The binder covered a largely β-strand surface of a PUA-like domain-containing protein from Bacillota, extending onto nearby helices and loops.

Target sequence: MIHELKTWSEYFHKLKTEEKTFEVRKNDRNFKVGDLLLLREYNPNTGYTNEVCWRKITYILDDPNFVKDGFVILGIKNAEVFF

Starting nanobody (VHH): QVQLVESGGGSVQPGESLRLSCQASGRLSDFFSLAWYRQAPGKQRELVARIYNFGTKIYGDSAWGRFTISRDNTRNTVYLQMTSLNVEDTAVYYCNGVRLLTPRSLDGQFYWGRGTQVTVSS

The predicted pose of the binder on its target:
């Protein structure tokens, strides 16, 4: 499965440099380990910038003791794409 | 310079079919993915269908098995076959292409066509 997600410019930049290796998202997409994220950069002043990247979900944290109900934390890495 | 040009839009009645075409100025093989998006009045642009250069197809919720994306590399064209159209499918349909910025990373840039109007009314 591939999920298309909006990503604020500040966080998008940190994802590109791999400083940020996780996503906090509403659990409304049936995310699974191995799924791909198509992350689209969004500037709050100008809208979508047309910059994108793909990341692969490697881990899902949804334990209600640590994650607010209705949300998940997704561990991600640079995607390796099969041809 | 990337150009994407849509065609095939028009007015149809509910239940009818329509095929949209998008022709690229370069080779289709230069795109990591090609897609159709749509934007109805007062709504945000939404994914309809995407096809990757490795053959995988992704459909948005609005397509519900009624729409099929395909490509023809010899004609340098990507298609959206739409069937069982209804009034809620009325929108401007945009061709979208993605080129990767480097061969080593999956970082890319979106390119858009000008759009083609599809109107479904009785």
């Amino acid at each position: 499965m591939i999920h298309e997600l909006k990503t604020w410019s500040e966080y998008f930049h940190k994802l590109k440099t791999e400083e940020k290796t996780f996503e906090v998202r509403k659990n409304d997409r049936n995310f699974k380990v191995g799924d791909l994220l198509l992350l689209r950069e969004y500037n709050p002043n100008t809208g979508y910038t047309n910059e994108v990247c793909w990341r692969k979900i490697t881990y899902i944290l949804d334990d209600p003791n640590f994650v607010k109900d209705g949300f998940v934390i997704l561990g991600i890495k640079n995607a390796e794409v099969f041809f | 310079q990337v150009q994407l040009v849509e065609s095939g839009g028009g007015s149809v009645q509910p239940g009818e079919s329509l095929r949209l075409s998008c022709q690229a100025s370069g080779r289709l093989s230069d795109f990591f993915s090609l897609a159709w998006y749509r934007q109805a009045p007062g709504k945000q642009r939404e994914l309809v269908a995407r096809i990757y250069n490795f053959g995988t197809k992704i459909y948005g919720d609005s397509a519900w098995g009624r729409f099929t994306i395909s490509r023809d590399n010899t004609r340098n064209t990507v298609y959206l076959q739409m069937t069982s159209l209804n009034v809620e499918d009325t929108a401007v349909y945009y061709c979208n292409g993605v080129r990767l910025l480097t061969p080593r990373s999956l970082d890319g840039q979106f390119y858009w066509g000008r759009g083609t109007q599809v109107t479904v009314s009785s």

Residues are numbered sequentially along each chain, not by an antibody scheme. All structures and outcomes came from a prediction model, and real binding may differ.

Initially, the binder's CDR3 paired its backbone with target N50, V52 and W54, its CDR2 touched target I2, W54 and F83, and its Y37 and R50 met target E4. Each step modified the baseline, the best design up to that point.

## Step 1: Y52L/F110M

With Y52L/F110M, in CDR2 and CDR3, the binder was predicted to grip the target more tightly. L52 retained contact with target I2 but lost the tyrosine's packing and hydrogen bond with W54. M110 kept its backbone bond to target N50 and packed against R40 and V52. Binder S33 and V98 gained contacts, suggesting that slimmer side chains let the surfaces settle together. Both substitutions were carried forward, their separate contributions unknown.

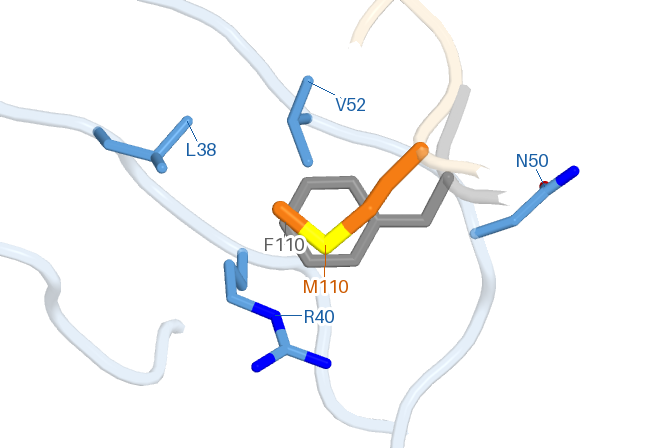
F110M beside target L38, R40, N50 and V52, with the old side chain gray, the new one orange and target residues blue. Here and below, any dashes link polar atoms that lie close in one sampled model; the text counts only contacts that most of the models share.

## Step 2: D107N

Adding D107N to CDR3 was expected to tighten binding. The salt bridge with target R55 became a hydrogen bond, and a new bond reached the backbone of target K16. An amide can donate hydrogen bonds where a carboxylate cannot, which may explain the gain. N107 joined the baseline.

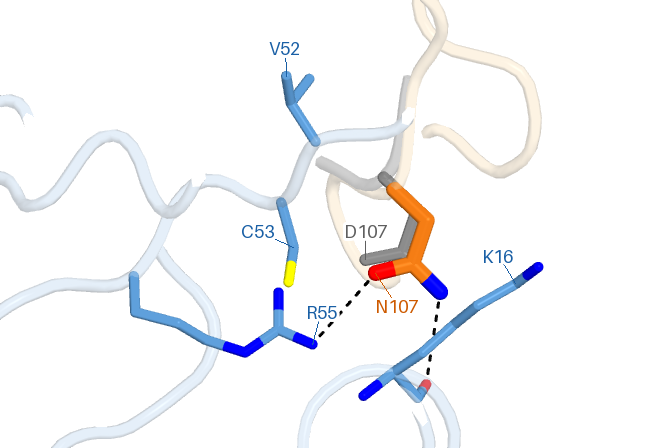
D107N with target K16 and R55.

## Step 3: L106G

Edited by L106G in CDR3, the binder was modelled to bind about as strongly. Glycine lost the packing against target W54, A79 and F83 but preserved the backbone bond to W54, while binder R104 gained a salt bridge with target E80. The side chain seemed dispensable, although the baseline kept leucine.

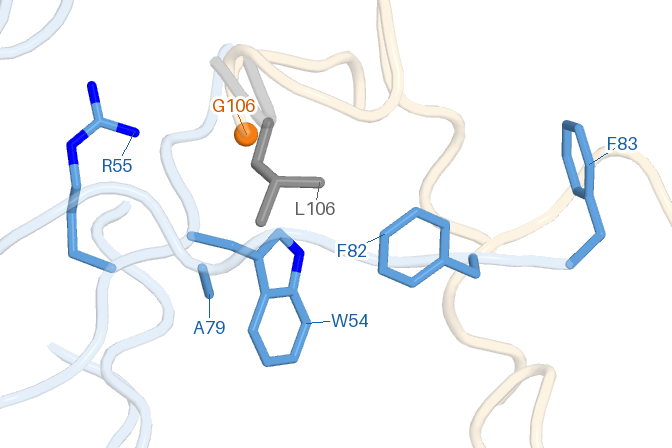
L106G with target W54, A79 and F83.

## Step 4: L52V/G108D

Once L52V/G108D was made, the predicted grip was far looser. V52 in CDR2 only grazed target I2. D108 in CDR3 still bonded to the backbone of target V52 and now packed against it, but binder L106 lost its hold on target W54 and A79. The added side chain may have disturbed the strand pairing, though the shortened residue 52 could also have contributed.

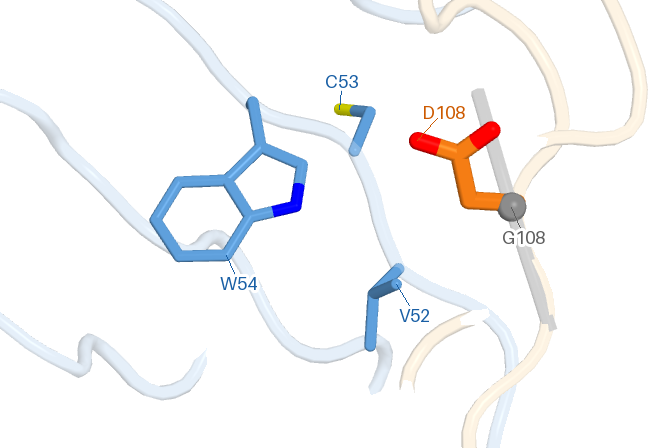
G108D with target V52, C53 and W54.

## Step 5: S33L

S33L in CDR1 was expected to leave binding essentially unchanged. Leucine added target L38 to the existing W54 contact, while binder Y37 stopped packing against target E4. The extra hydrophobic contact brought no evident net benefit, and serine stayed.

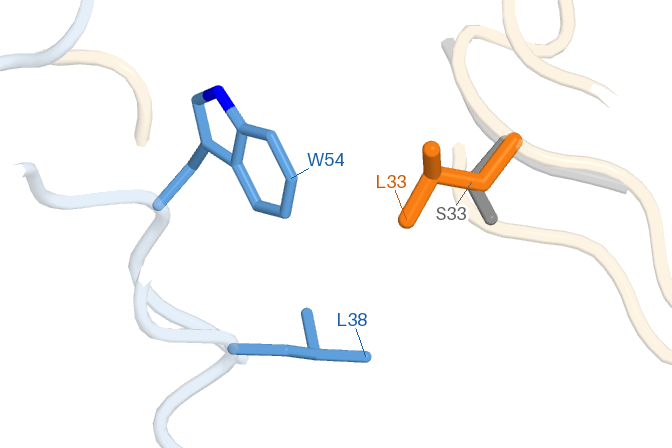
S33L with target L38 and W54.

## Step 6: G108I

Carrying G108I, the binder was predicted to bind far less strongly. Glycine had paired with the backbone of target V52, whereas the variant could not be placed reliably on the target. As with aspartate, a side chain here probably crowded the closely paired strands.

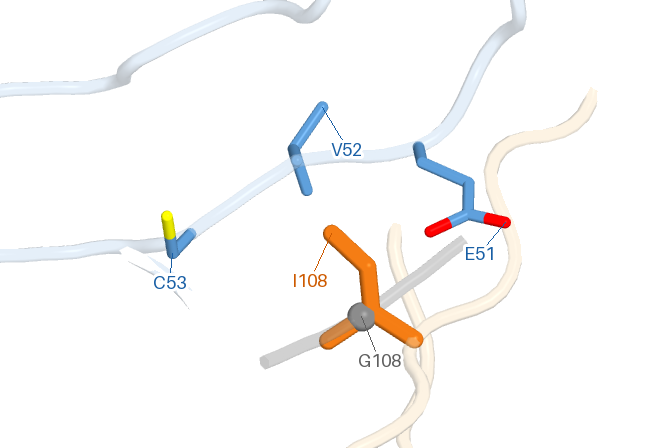
G108I laid onto the earlier design's pose, with target E51, V52 and C53.

## Step 7: V98I/L101Y

With V98I/L101Y in CDR3, the modelled grip became tighter. Valine had touched only target V52, while the larger isoleucine also reached L38 and W54. Y101 packed against and hydrogen-bonded to target E51, where leucine had made no lasting contact. Fuller hydrophobic packing or the new polar bond could have been responsible, and both substitutions entered the baseline.

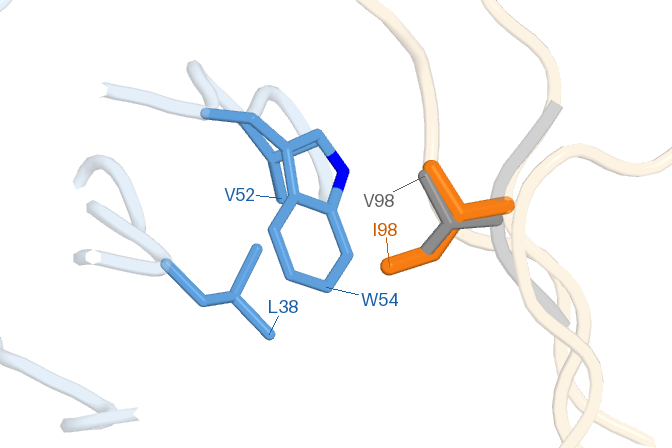
V98I with target L38, V52 and W54.

## Step 8: P103L

Adding P103L to CDR3 made little difference to predicted binding. Proline had rested on target F83, and leucine found no consistent partner, so that contact appeared to matter little. Proline was retained.

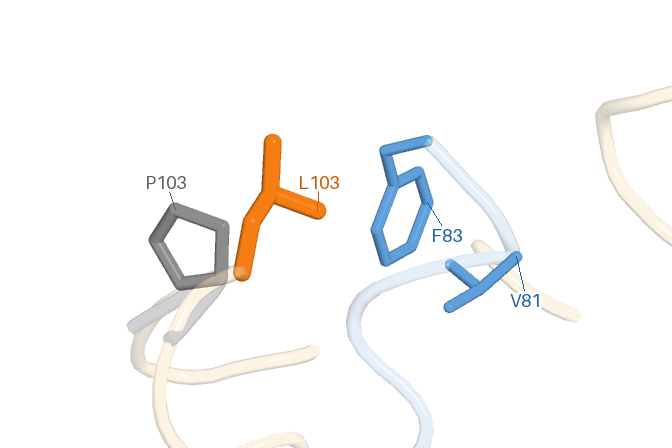
P103L with target V81 and F83.

## Step 9: R50E/R104N

Edited by R50E/R104N, the binder was expected to bind far less strongly, and its placement became uncertain. R50 in CDR2 had formed a salt bridge with target E4, whereas R104 in CDR3 had only brushed target N78. Repulsion between two glutamates was the likelier cause, although the substitutions were not separated.

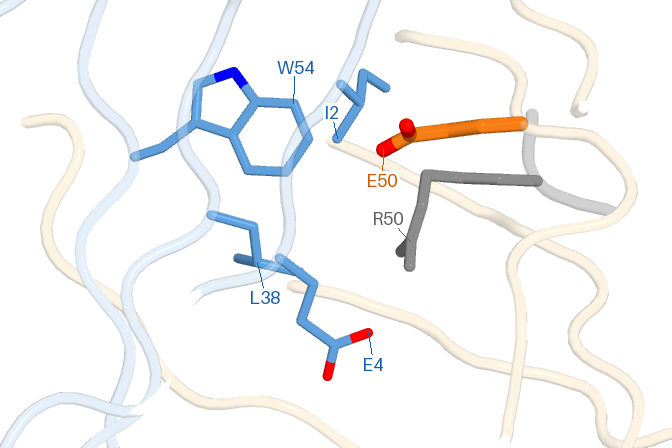
R50E with target I2, E4, L38 and W54.

## Step 10: N107D/M110F

Once N107D/M110F restored two starting residues in CDR3, the computed grip was far looser. D107 regained the salt bridge with target R55 but lost the bond to the K16 backbone. F110 added contact with target L38, while binder S33, F54 and L106 each lost a contact. The direction agreed with steps 1 and 2, but these contacts did not fully explain the size of the loss.

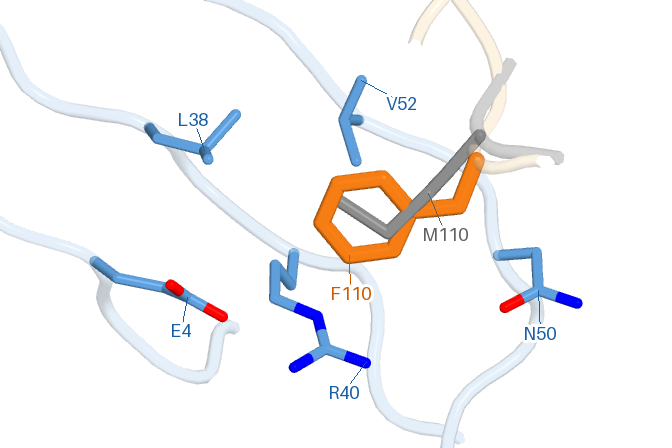
M110F with target L38, R40, N50 and V52.

## Step 11: R50G

R50G was predicted to weaken binding. Glycine removed the salt bridge with target E4 and offered nothing in its place. Since no negative charge was introduced, the result suggested that the arginine itself was valuable.

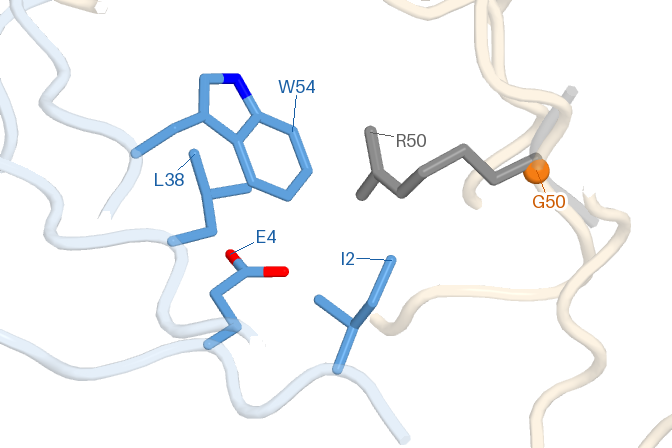
R50G with target I2, E4, L38 and W54.

## Step 12: L106I

Carrying L106I, the binder was modelled to bind less strongly. Isoleucine kept the backbone bond to target W54 but exchanged packing on that residue for R55 and F82. Binder N107 also lost its contacts with target K16. Branching next to the backbone may have displaced this stretch of CDR3.

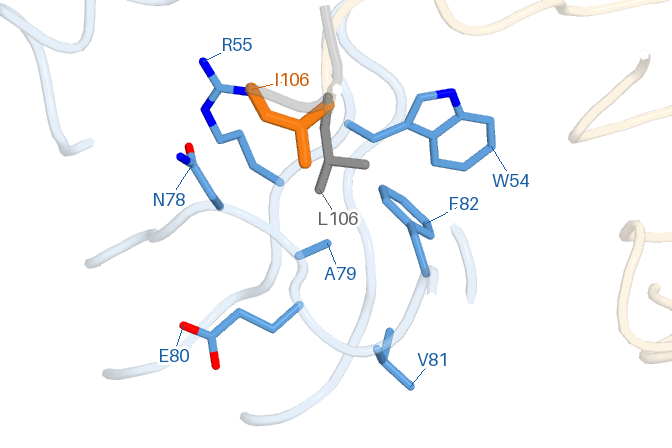
L106I with target W54, R55, N78, A79 and F82.

## Step 13: L106V

With L106V, the predicted grip was likewise looser. Valine kept the backbone bond and touched target N78 and A79, but no longer packed on W54, and binder N107 again lost its bond to target K16. Because glycine had been tolerated, β-branching was a better explanation than lost packing alone.

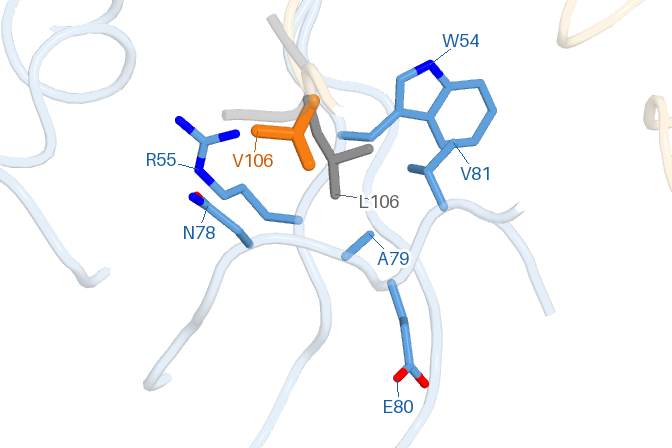
L106V with target W54, N78 and A79.

## Step 14: K57T/N107S

Adding K57T/N107S was expected to leave binding much the same. Position 57 in CDR2 made no stable contact in either form. S107 lay against target K16 and C53 without asparagine's hydrogen bonds, so those bonds appeared not to be essential. Neither substitution was kept.

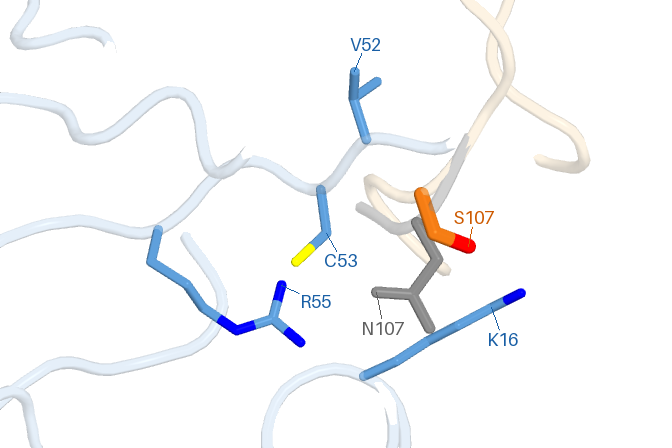
N107S with target K16, C53 and R55.

## Step 15: F54Y

Edited by F54Y in CDR2, the binder was predicted to bind about as strongly. Phenylalanine had packed against target F82, while tyrosine only skimmed L36 and F83. This peripheral site seemed indifferent to the hydroxyl, and the baseline stood.

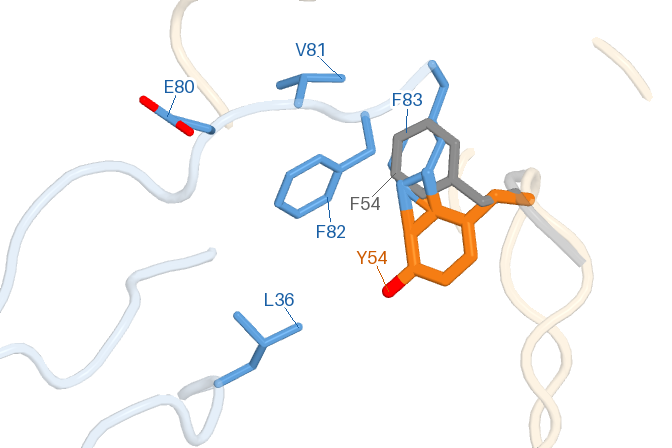
F54Y with target L36, F82 and F83.

## Step 16: P103Y/N107Y

Once P103Y/N107Y was made, the modelled grip roughly matched the baseline's. Y103 lost proline's contact with target F83. Y107 gave up asparagine's hydrogen bonds but packed against target F12, K16 and E51 and bonded to E51. Position 107 thus seemed to accept neutral polar residues of quite different sizes. The pair was not adopted.

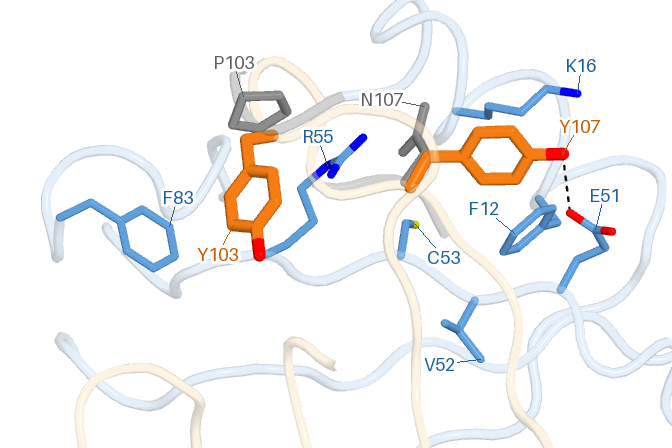
N107Y and P103Y with target F12, K16, E51, R55 and F83.

## Step 17: I58T

I58T in CDR2 was expected to tighten binding. Threonine still packed against target I2, while binder L52 gained contact with target W54 and binder L106 with target E80. The smaller, more polar side chain may have allowed a closer fit, though its own contacts did not explain the gain. T58 joined the baseline.

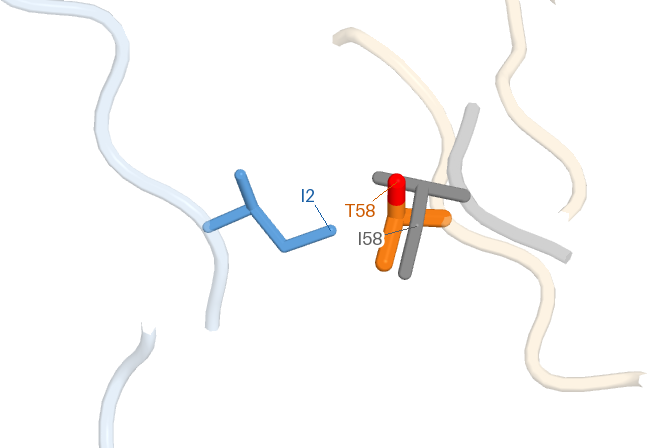
I58T with target I2.

## Step 18: L100F/M110R

Carrying L100F/M110R in CDR3, the binder was predicted to bind far less strongly, with no dependable binding arrangement. L100 had scarcely reached target W54, while M110 had packed against target R40, N50 and V52. A positive charge beside R40 was a plausible cause, but crowding by F100 could not be excluded.

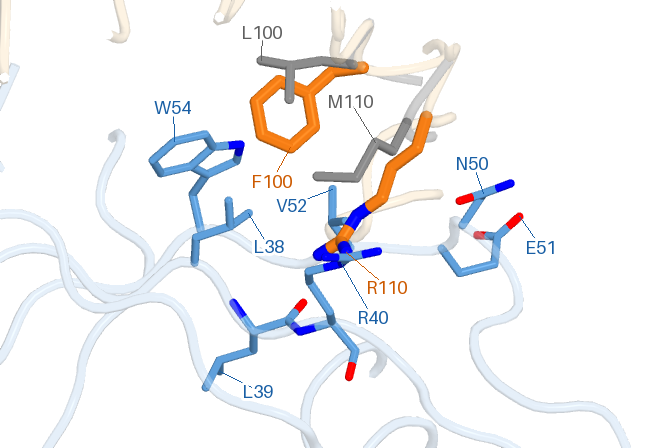
M110R and L100F laid onto the earlier design's pose, with target R40, N50, V52 and W54.

## Step 19: P103R

With P103R, the computed grip was about as tight as the baseline's. Proline had only grazed target E80, and arginine packed against F83 rather than pairing with that glutamate. The position again appeared permissive, and proline remained.

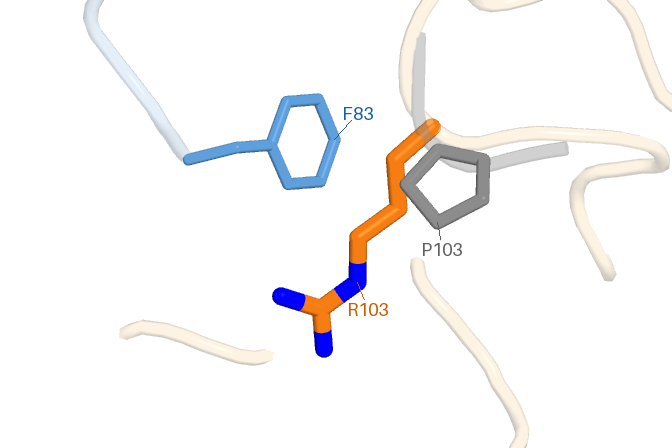
P103R with target F83.

## The resulting design

The best design, from step 17, carried Y52L/I58T/V98I/L101Y/D107N/F110M. It was predicted to bind far more strongly than the starting nanobody, through a confidently modelled interface.

Final sequence: QVQLVESGGGSVQPGESLRLSCQASGRLSDFFSLAWYRQAPGKQRELVARILNFGTKTYGDSAWGRFTISRDNTRNTVYLQMTSLNVEDTAVYYCNGIRLYTPRSLNGQMYWGRGTQVTVSS

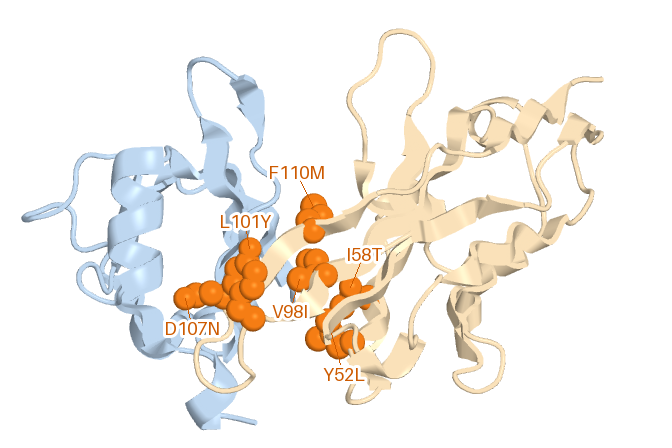
The final complex, with the target pale blue, the binder pale orange and side chains that differ from the start as orange spheres.

The predictions favored a CDR3 whose backbone at 106, 108 and 110 paired with target W54, V52 and N50. Glycine suited binder position 108, and leucine or glycine suited 106. Position 107, beside target K16, preferred a neutral polar residue to aspartate, and arginine at binder position 50 supplied the countercharge to target E4.

Around this core, the models favored moderately sized hydrophobic side chains against target I2, L38, V52 and W54, supplied by binder L52, I98 and M110, together with tyrosine at 101 facing target E51. These four arrived in pairs, so their individual merit remained uncertain. Threonine was preferred at binder position 58, while 33, 54, 57 and 103 tolerated the changes tried.

The predictions argued against losing binder R50, β-branching at 106 and bulk at 108. Less certainly, because they were tried only alongside other substitutions, they disfavored a negative charge facing target E4 and a positive one beside target R40.